Designing a nanobody against Vibrio FliJ

Our target is FliJ, a flagellar protein from Vibrio. The site we will look at is mostly helical: two stretches of helix and part of the loop between them. Our binder is a nanobody, numbered sequentially along its chain. All the structures and changes in binding you will meet are predictions, and none comes from a measurement.

Here is the target: MAAKQGLQRFRDMNQDRLEKIGQQLQKQQMQSARFEQNVEQLKSIYDECQVIDGESAMAWRNRHQLRDDLQHLEKLQQQHFALAQAEQRRLQSHLQQQNVRVKSLDTVLDKRRKIELSKAMRTEQRLNDEIGAQRYFQRRLNGSLPQ

And here is the starting nanobody: QVQLVESGGGLVQAGGSLRLSCAVSGRTLDDYVEGWFRQAPGKEREFVAGILVQFGHTYVADSAKGRFTISRDNAKNSVYLQMDSLKPEDTALYYCAASPFSELLLFLRGRANAYWGQGTQVTVSS

A model of the two together, with the target as the first chain:
């Protein structure tokens, strides 16, 4: 009884952990999608920022500085995206491992339940047999056999 | 719809400082460039400073470089323009503006379909 209660508590702890990892994964997936969107936006604006024939030297310099800034921001966002994807993969693997652990604990708990149920049924059957044998002896001692 | 409300304008002596505030409200599903423009009497409206909300990167017009600083408080959803070493030439009606980030190039040129505030007057006396 005490060992089963401890194992049930351990299983419940692991189920709670599983759920928390799932929540973390969802948050990480949203973050990864955000960084990917940022990269796409920065690339689009960079492509729109083209050289214009006849522009002044000042306009040329300002446009090139903007293009450099956009590339730098894109590089940073790509780095953030890569890190977010790595964390996402780690959480996905962790979630799978934790899911297997919970299922294994459920299997062990189910096996223990079936064993305890069989044990209880055998005990009840022996008790019922004992009562029946006692009643049979009483009938024989009192002189009434079935006939 | 995005709504912009400016505050913080006023009269100040040359060399003084002012801090303009712009409260940004409404829907913010898209990332925005937010910033400040100004229009002096008889002149065209000109870009002063902008901030890429998502990235925190800032741009300041050459005329204001080194003197003005743009910043944003994401918790209050507000953008600020700190104006130091003010000159009489800075006298203008200052507008807060916001535009989707996809229109950044047009925004910097003052040609975006931006959301605009009502403006706040800054007057710098000599």
């Amino acid at each position: 009884m005490a060992a089963k209660q401890g194992l049930q508590r351990f299983r419940d702890m692991n189920q709670d952990r599983l759920e928390k990892i799932g929540q973390q994964l969802q948050k990480q997936q949203m973050q990864s999608a955000r960084f990917e969107q940022n990269v796409e936006q920065l690339k689009s604006i960079y492509d729109e920022c083209q050289v214009i024939d006849g522009e002044s030297a000042m306009a040329w310099r300002n446009r090139h500085q903007l293009r450099d800034d956009l590339q730098h921001l894109e590089k940073l966002q790509q780095q953030h995206f890569a890190l977010a994807q790595a964390e996402q993969r780690r959480l996905q693997s962790h979630l799978q491992q934790q899911n297997v652990r919970v299922k294994s604990l459920d299997t062990v708990l189910d096996k223990r339940r079936k064993i305890e149920l069989s044990k209880a049924m055998r005990t009840e059957q022996r008790l019922n047999d004992e009562i029946g044998a006692q009643r049979y002896f009483q009938r024989r001692l009192n002189g009434s056999l079935p006939q | 719809q995005v709504q912009l409300v400016e505050s913080g304008g006023g009269l100040v002596q040359a060399g003084g400082s002012l801090r303009l505030s712009c409260a940004v409200s409404g829907r913010t599903l898209d990332d925005y460039v937010e910033g400040w423009f100004r229009q002096a009497p008889g002149k065209e409206r000109e870009f002063v400073a902008g901030i890429l909300v998502q990235f925190g990167h800032t741009y300041v017009a050459d005329s204001a470089k080194g003197r003005f600083t743009i910043s944003r408080d994401n918790a209050k959803n507000s953008v600020y323009l700190q104006m130091d070493s003010l000159k009489p030439e800075d006298t203008a009606l200052y507008y807060c503006a916001a535009s989707p980030f996809s229109e950044l190039l047009l925004f910097l040129r003052g040609r975006a379909n931006a959301y605009w505030g009502q403006g706040t007057q800054v007057t710098v006396s000599s």

At the outset, the nanobody's CDR2 loop hydrogen-bonds through Q54 to target N38 and through H57 to target D69, with F55 and Y59 lying against the helices. From CDR3, F101, L104 and L105 gather around target I45. Each mutant is built on the best design so far, which we will call the working design, and is compared with it. Edits are always to the nanobody.

We begin with F101→M, and this mutant's engagement with the target likely fades. The phenylalanine lies against target Q41, L42 and I45. Methionine keeps Q41 and I45 but loses L42, and the nanobody's L105 also slips off I45. A slim, flexible chain probably fills this space less well than a flat ring, so F101 stays.

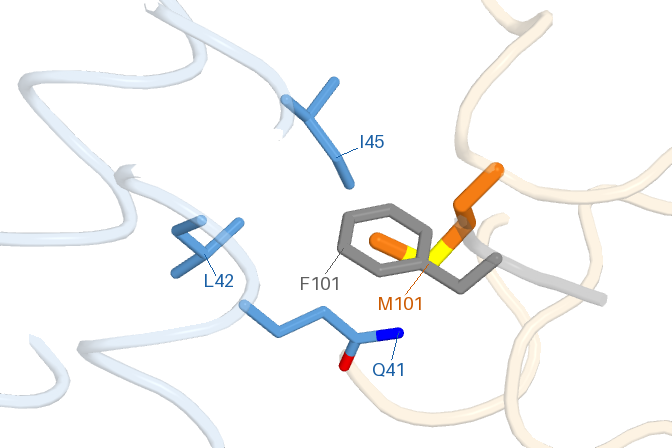
F101→M is shown beside target Q41, L42 and I45, with the old side chain in gray, the new one in orange and the target's residues in blue. Only one of the repeated predictions is pictured each time, with dashes for its possible hydrogen bonds; some don't hold up in repeat predictions, and the text doesn't count them.

Now take F101→Y. Our model suggests that it greatly hinders recognition of the target, and it finds no reliable placement for the nanobody. Tyrosine adds only a hydroxyl, but beside target L42 and I45 that polar group may lack room or a hydrogen-bond partner. Again we keep phenylalanine.

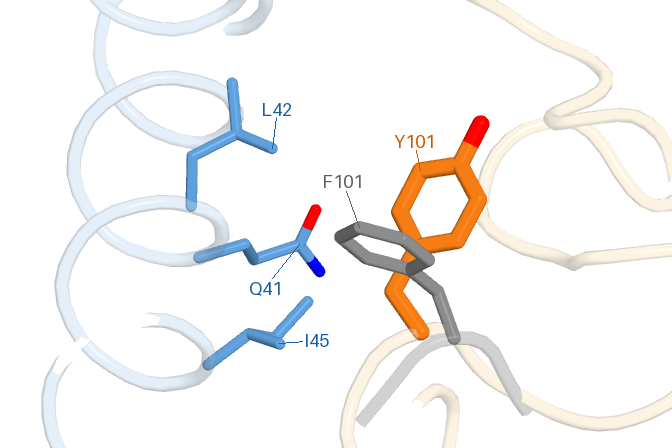
F101→Y is shown with target Q41, L42 and I45.

The next mutant is E34→M + H57→L + L105→I + L106→A. Relative to the working design, it strengthens the predicted association. In CDR2, L57 gives up the histidine's hydrogen bond but still rests on target D69 and L73, and the nanobody's Y59 now bonds to D69 instead. In CDR3, I105 keeps target I45, E48 and C49 and also reaches I52. Nanobody positions 34 and 106 make no lasting contact before or after, while F55 loses target L42. Better nonpolar packing may contribute, but we cannot credit any one edit. All four go into the working design.

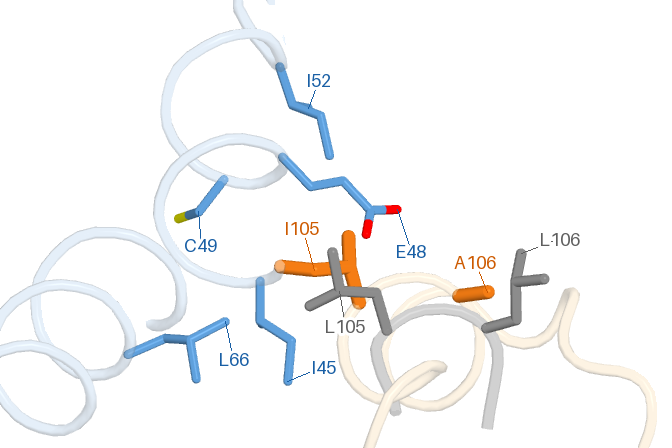
L105→I and L106→A are shown with target I45, E48, C49, I52 and L66.

For R109→F, in CDR3, we compute essentially unaltered binding. The arginine only grazes target I52, whereas phenylalanine settles against it. Meanwhile the nanobody's L57 loses target L73, so the gain and loss may cancel. We keep R109.

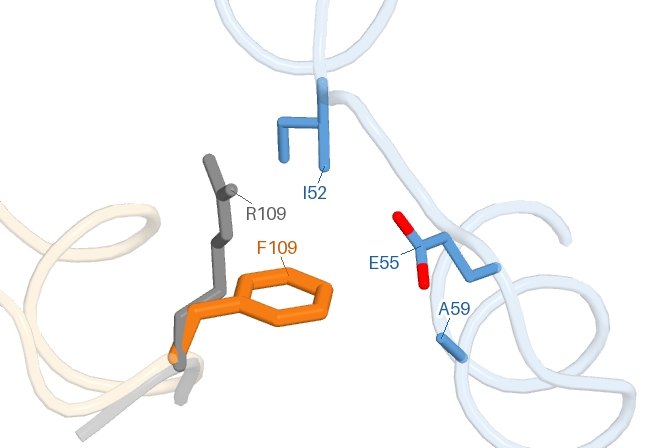
R109→F is shown with target I52, E55 and A59.

Consider Q54→K + L57→F + Y59→H + F101→Y, which is predicted to hinder binding severely. These positions supply the hydrogen bonds to target N38 and D69, along with packing on both helices, and the mutant cannot be placed with confidence. F101→Y does similar damage alone and could account for the result, so we learn little about the other edits. None is kept.

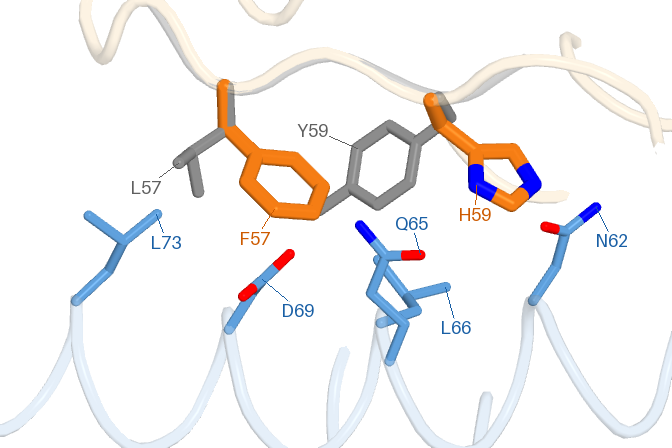
L57→F and Y59→H are laid onto the working design's pose, near target N62, Q65, L66, D69 and L73.

If D31→N is introduced into CDR1, we expect binding to stay about the same. The aspartate forms a salt bridge with target R34, and the neutral asparagine holds no steady contact. The bridge seems to add little, perhaps because water competes well for charges at the edge of an interface. The working design is unchanged.

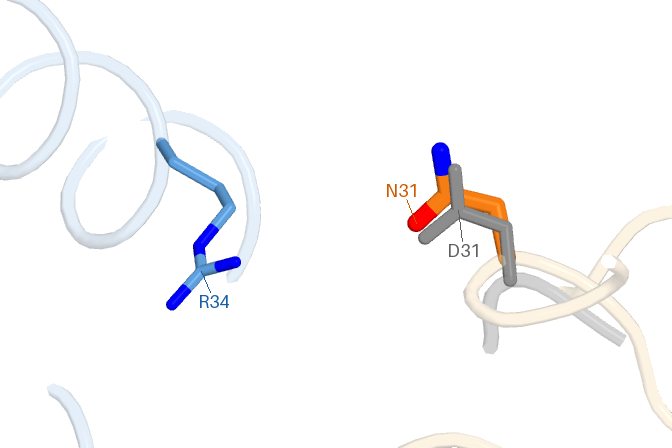
D31→N is shown with target R34.

With D31→Q, engagement with the target likely remains steady. The longer amide replaces the salt bridge with only a light touch on target R34 and Q41, and the nanobody's Q54 loses its hydrogen bond to target N38. Neither polar link appears essential, and we stay with D31.

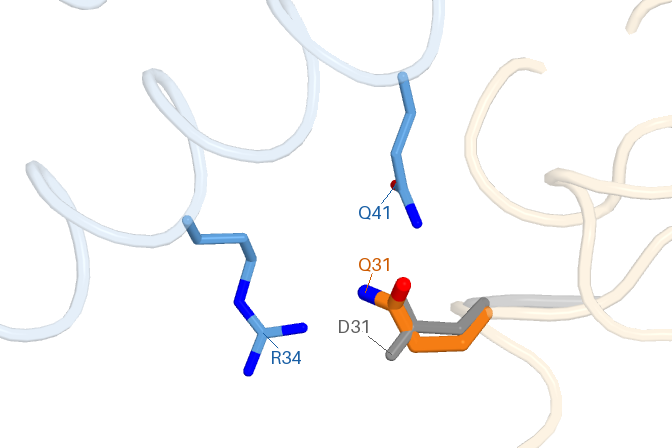
D31→Q is shown with target R34 and Q41.

Next comes L52→G + L57→F + Y59→W + L104→K, which our model suggests badly hinders recognition. No dependable pose emerges. In the working design, the nanobody's L52 brushes target L73, L57 and Y59 lie along that same helix, and L104 rests on target I45 and L66. Putting a charge against those nonpolar residues could be costly, as could the larger rings or the side chain lost at 52. We cannot separate these effects, and we drop the set.

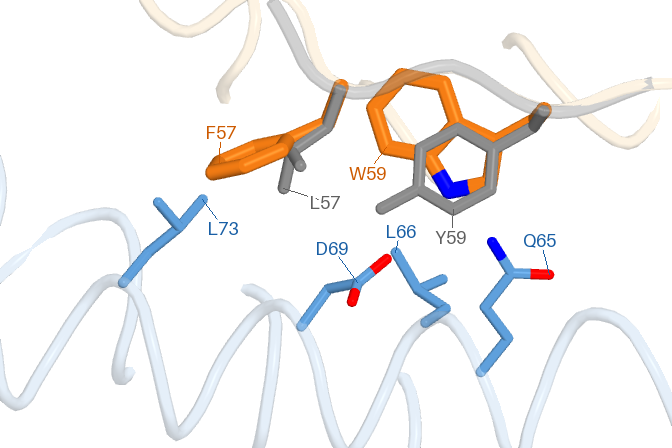
Y59→W and L57→F are laid onto the working design's pose, near target Q65, L66, D69 and L73.

Relative to the working design, F55→V greatly weakens the predicted association. The phenylalanine in CDR2 lies against target L73 and Q77, and with valine the model cannot settle on a binding position. Valine is also nonpolar, so greasiness alone seems insufficient, and the ring's reach and shape probably matter. F55 stays.

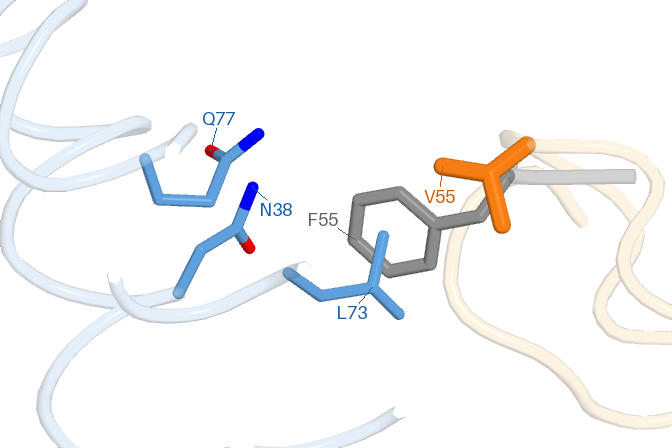
F55→V is laid onto the working design's pose, beside target N38, L73 and Q77.

For F55→Y + S102→V + L104→T + L108→G, we compute much weaker binding, with no trustworthy pose. This adds a hydroxyl to the ring by target L73 and enlarges a serine that only skims target Q41, I45 and E48. It also trims the leucines covering target I45 and L66. Lost nonpolar surface is a plausible cause, though no edit is isolated, and none is carried forward.

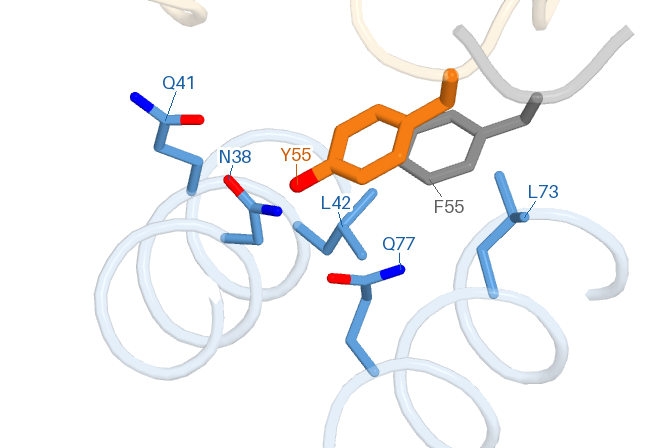
F55→Y is shown with target N38, Q41, L42, L73 and Q77.

For this nanobody, R109→L is predicted to be binding-neutral. Leucine gives up the arginine's faint touch on target I52 and makes no lasting contact of its own. With arginine, phenylalanine and leucine faring alike, the position seems to contribute little, and we leave it alone.

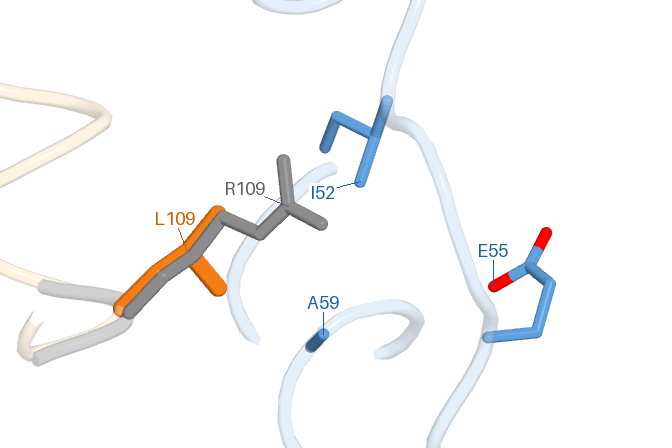
R109→L is shown with target I52, E55 and A59.

If we introduce L108→I in CDR3, binding is expected to improve. Curiously, the leucine sits firmly on target L66, while isoleucine hardly meets it, so the local contact does not explain the gain. Elsewhere, the nanobody's L57 picks up target L70, and both Y59 and the backbone of framework V60 hydrogen-bond to target N62. In exchange, Y59 lets go of target D69, and I105 of target I52. The differently branched side chain may let the nanobody seat itself more favorably. This mutant becomes the working design.

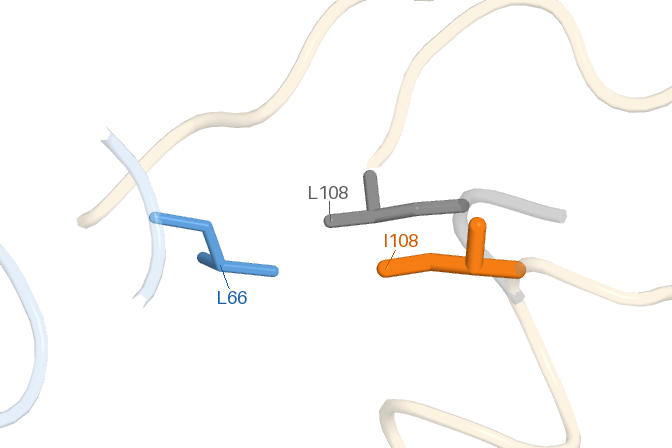
L108→I is shown with target L66.

With L52→G + F55→Y + L57→Y + L104→Y, engagement likely fades sharply, and the model offers no convincing arrangement. In the working design, the nanobody's F55 and L57 cover target L42, L70 and L73, L52 grazes L73, and L104 rests on target I45. Tyrosines may be too bulky or polar here, and glycine may leave CDR2 less well supported. The cause stays unresolved, and we keep none of these edits.

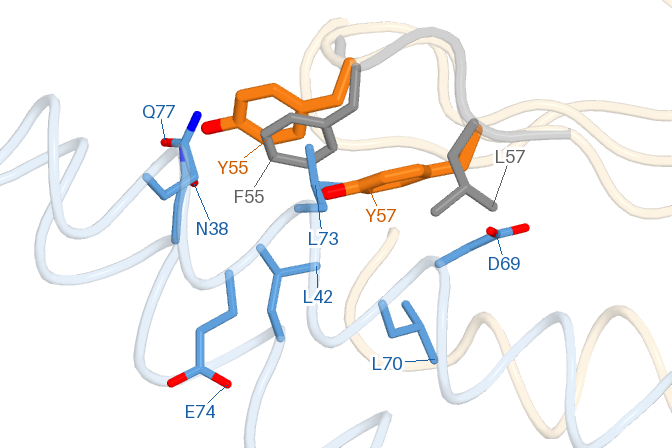
L57→Y and F55→Y are laid onto the working design's pose, near target N38, L42, D69, L70, L73, E74 and Q77.

Now to L57→I + Y59→G + F101→G + I105→H. Our model suggests that this strongly hinders recognition, and the nanobody shifts on the target. I57 keeps target L70 and L73 but loses D69. G59 gives up target N62 and L66, only brushing W60, and G101 retains just a trace of contact with target I45. H105 leaves target I45 and C49 for V51 and I52, with a backbone hydrogen bond to E48. Other contacts appear, such as framework F47 on target A59 and W60, but nanobody D31, F55 and V60 lose their links to target R34, Q77 and N62, respectively. The new contacts probably cannot make up for the missing rings, although the edits are not tested separately. The working design stands.

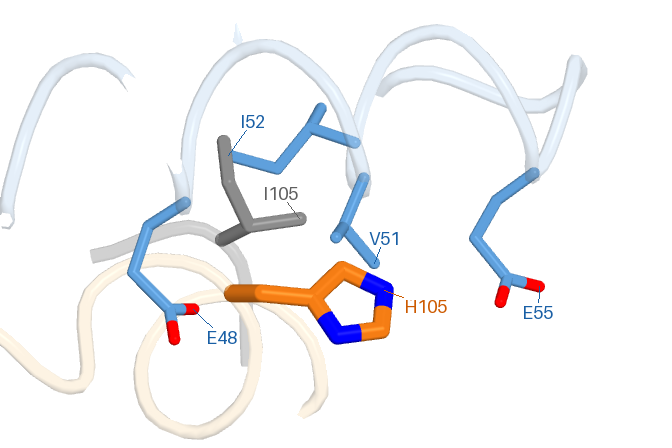
I105→H is shown with the old nanobody laid onto the new pose, near target E48, V51, I52 and E55.

Relative to the working design, Q54→E leaves the predicted association about the same. Glutamate preserves the hydrogen bond to target N38 and adds a salt bridge with target R34, but the nanobody's D31 loses its own bridge to that arginine. R34 seems merely to trade partners, and we keep Q54.

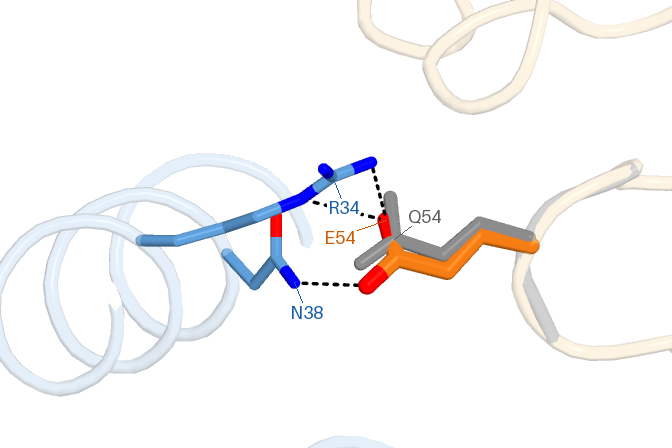
Q54→E is shown with target R34 and N38.

For D31→E, we compute roughly unaltered binding. The charge is retained, yet the longer side chain does not hold the bridge to target R34, and the nanobody's F101 loses target L42. As with the amides, losing the bridge appears to cost little. D31 stays.

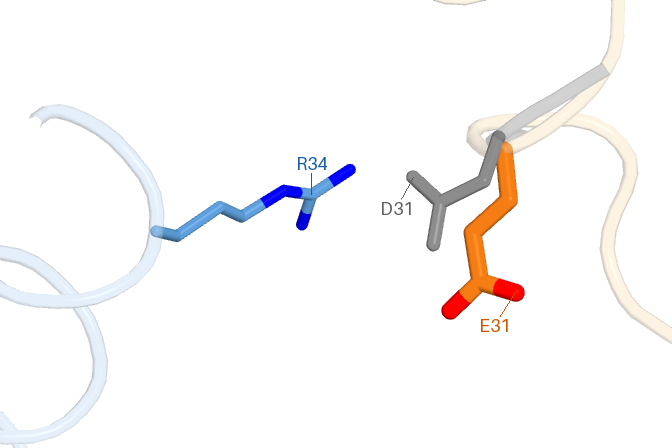
D31→E is shown with target R34.

Our best design overall therefore carries E34→M + H57→L + L105→I + L106→A + L108→I. It is predicted to bind far better than the starting nanobody, with moderate confidence in the modelled interface.

Here is its sequence: QVQLVESGGGLVQAGGSLRLSCAVSGRTLDDYVMGWFRQAPGKEREFVAGILVQFGLTYVADSAKGRFTISRDNAKNSVYLQMDSLKPEDTALYYCAASPFSELIAFIRGRANAYWGQGTQVTVSS

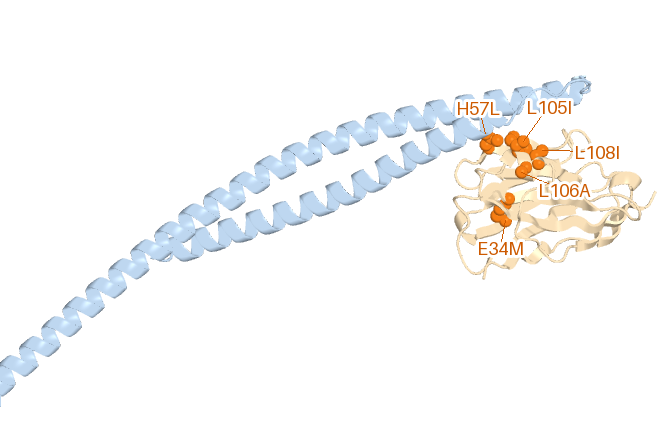
The whole final complex is shown with the target in pale blue, the nanobody in pale orange and the side chains that differ from the start as orange spheres.

So what does this target want from a binder? The predictions favor closely fitted nonpolar side chains on its helices. The clearest cases are phenylalanine at nanobody position 101, against target Q41, L42 and I45, and phenylalanine at 55, against target N38, L42, L73 and Q77. Around them, the best design places L57 by target L70 and L73, and L104 and I105 on target I45, though the evidence for these comes from combined edits. Isoleucine is favored over leucine at 108, apparently indirectly. Target N62 offers a polar anchor, hydrogen-bonding to the nanobody's Y59, the V60 backbone, and framework D62 and K65.

The predictions give little reason to tune positions 31 and 109, or to add an acid at 54 for target R34. They argue against methionine or tyrosine at 101 and valine at 55. More tentatively, they also argue against combining edits that strip the central side chains to glycine or crowd them with larger or charged groups.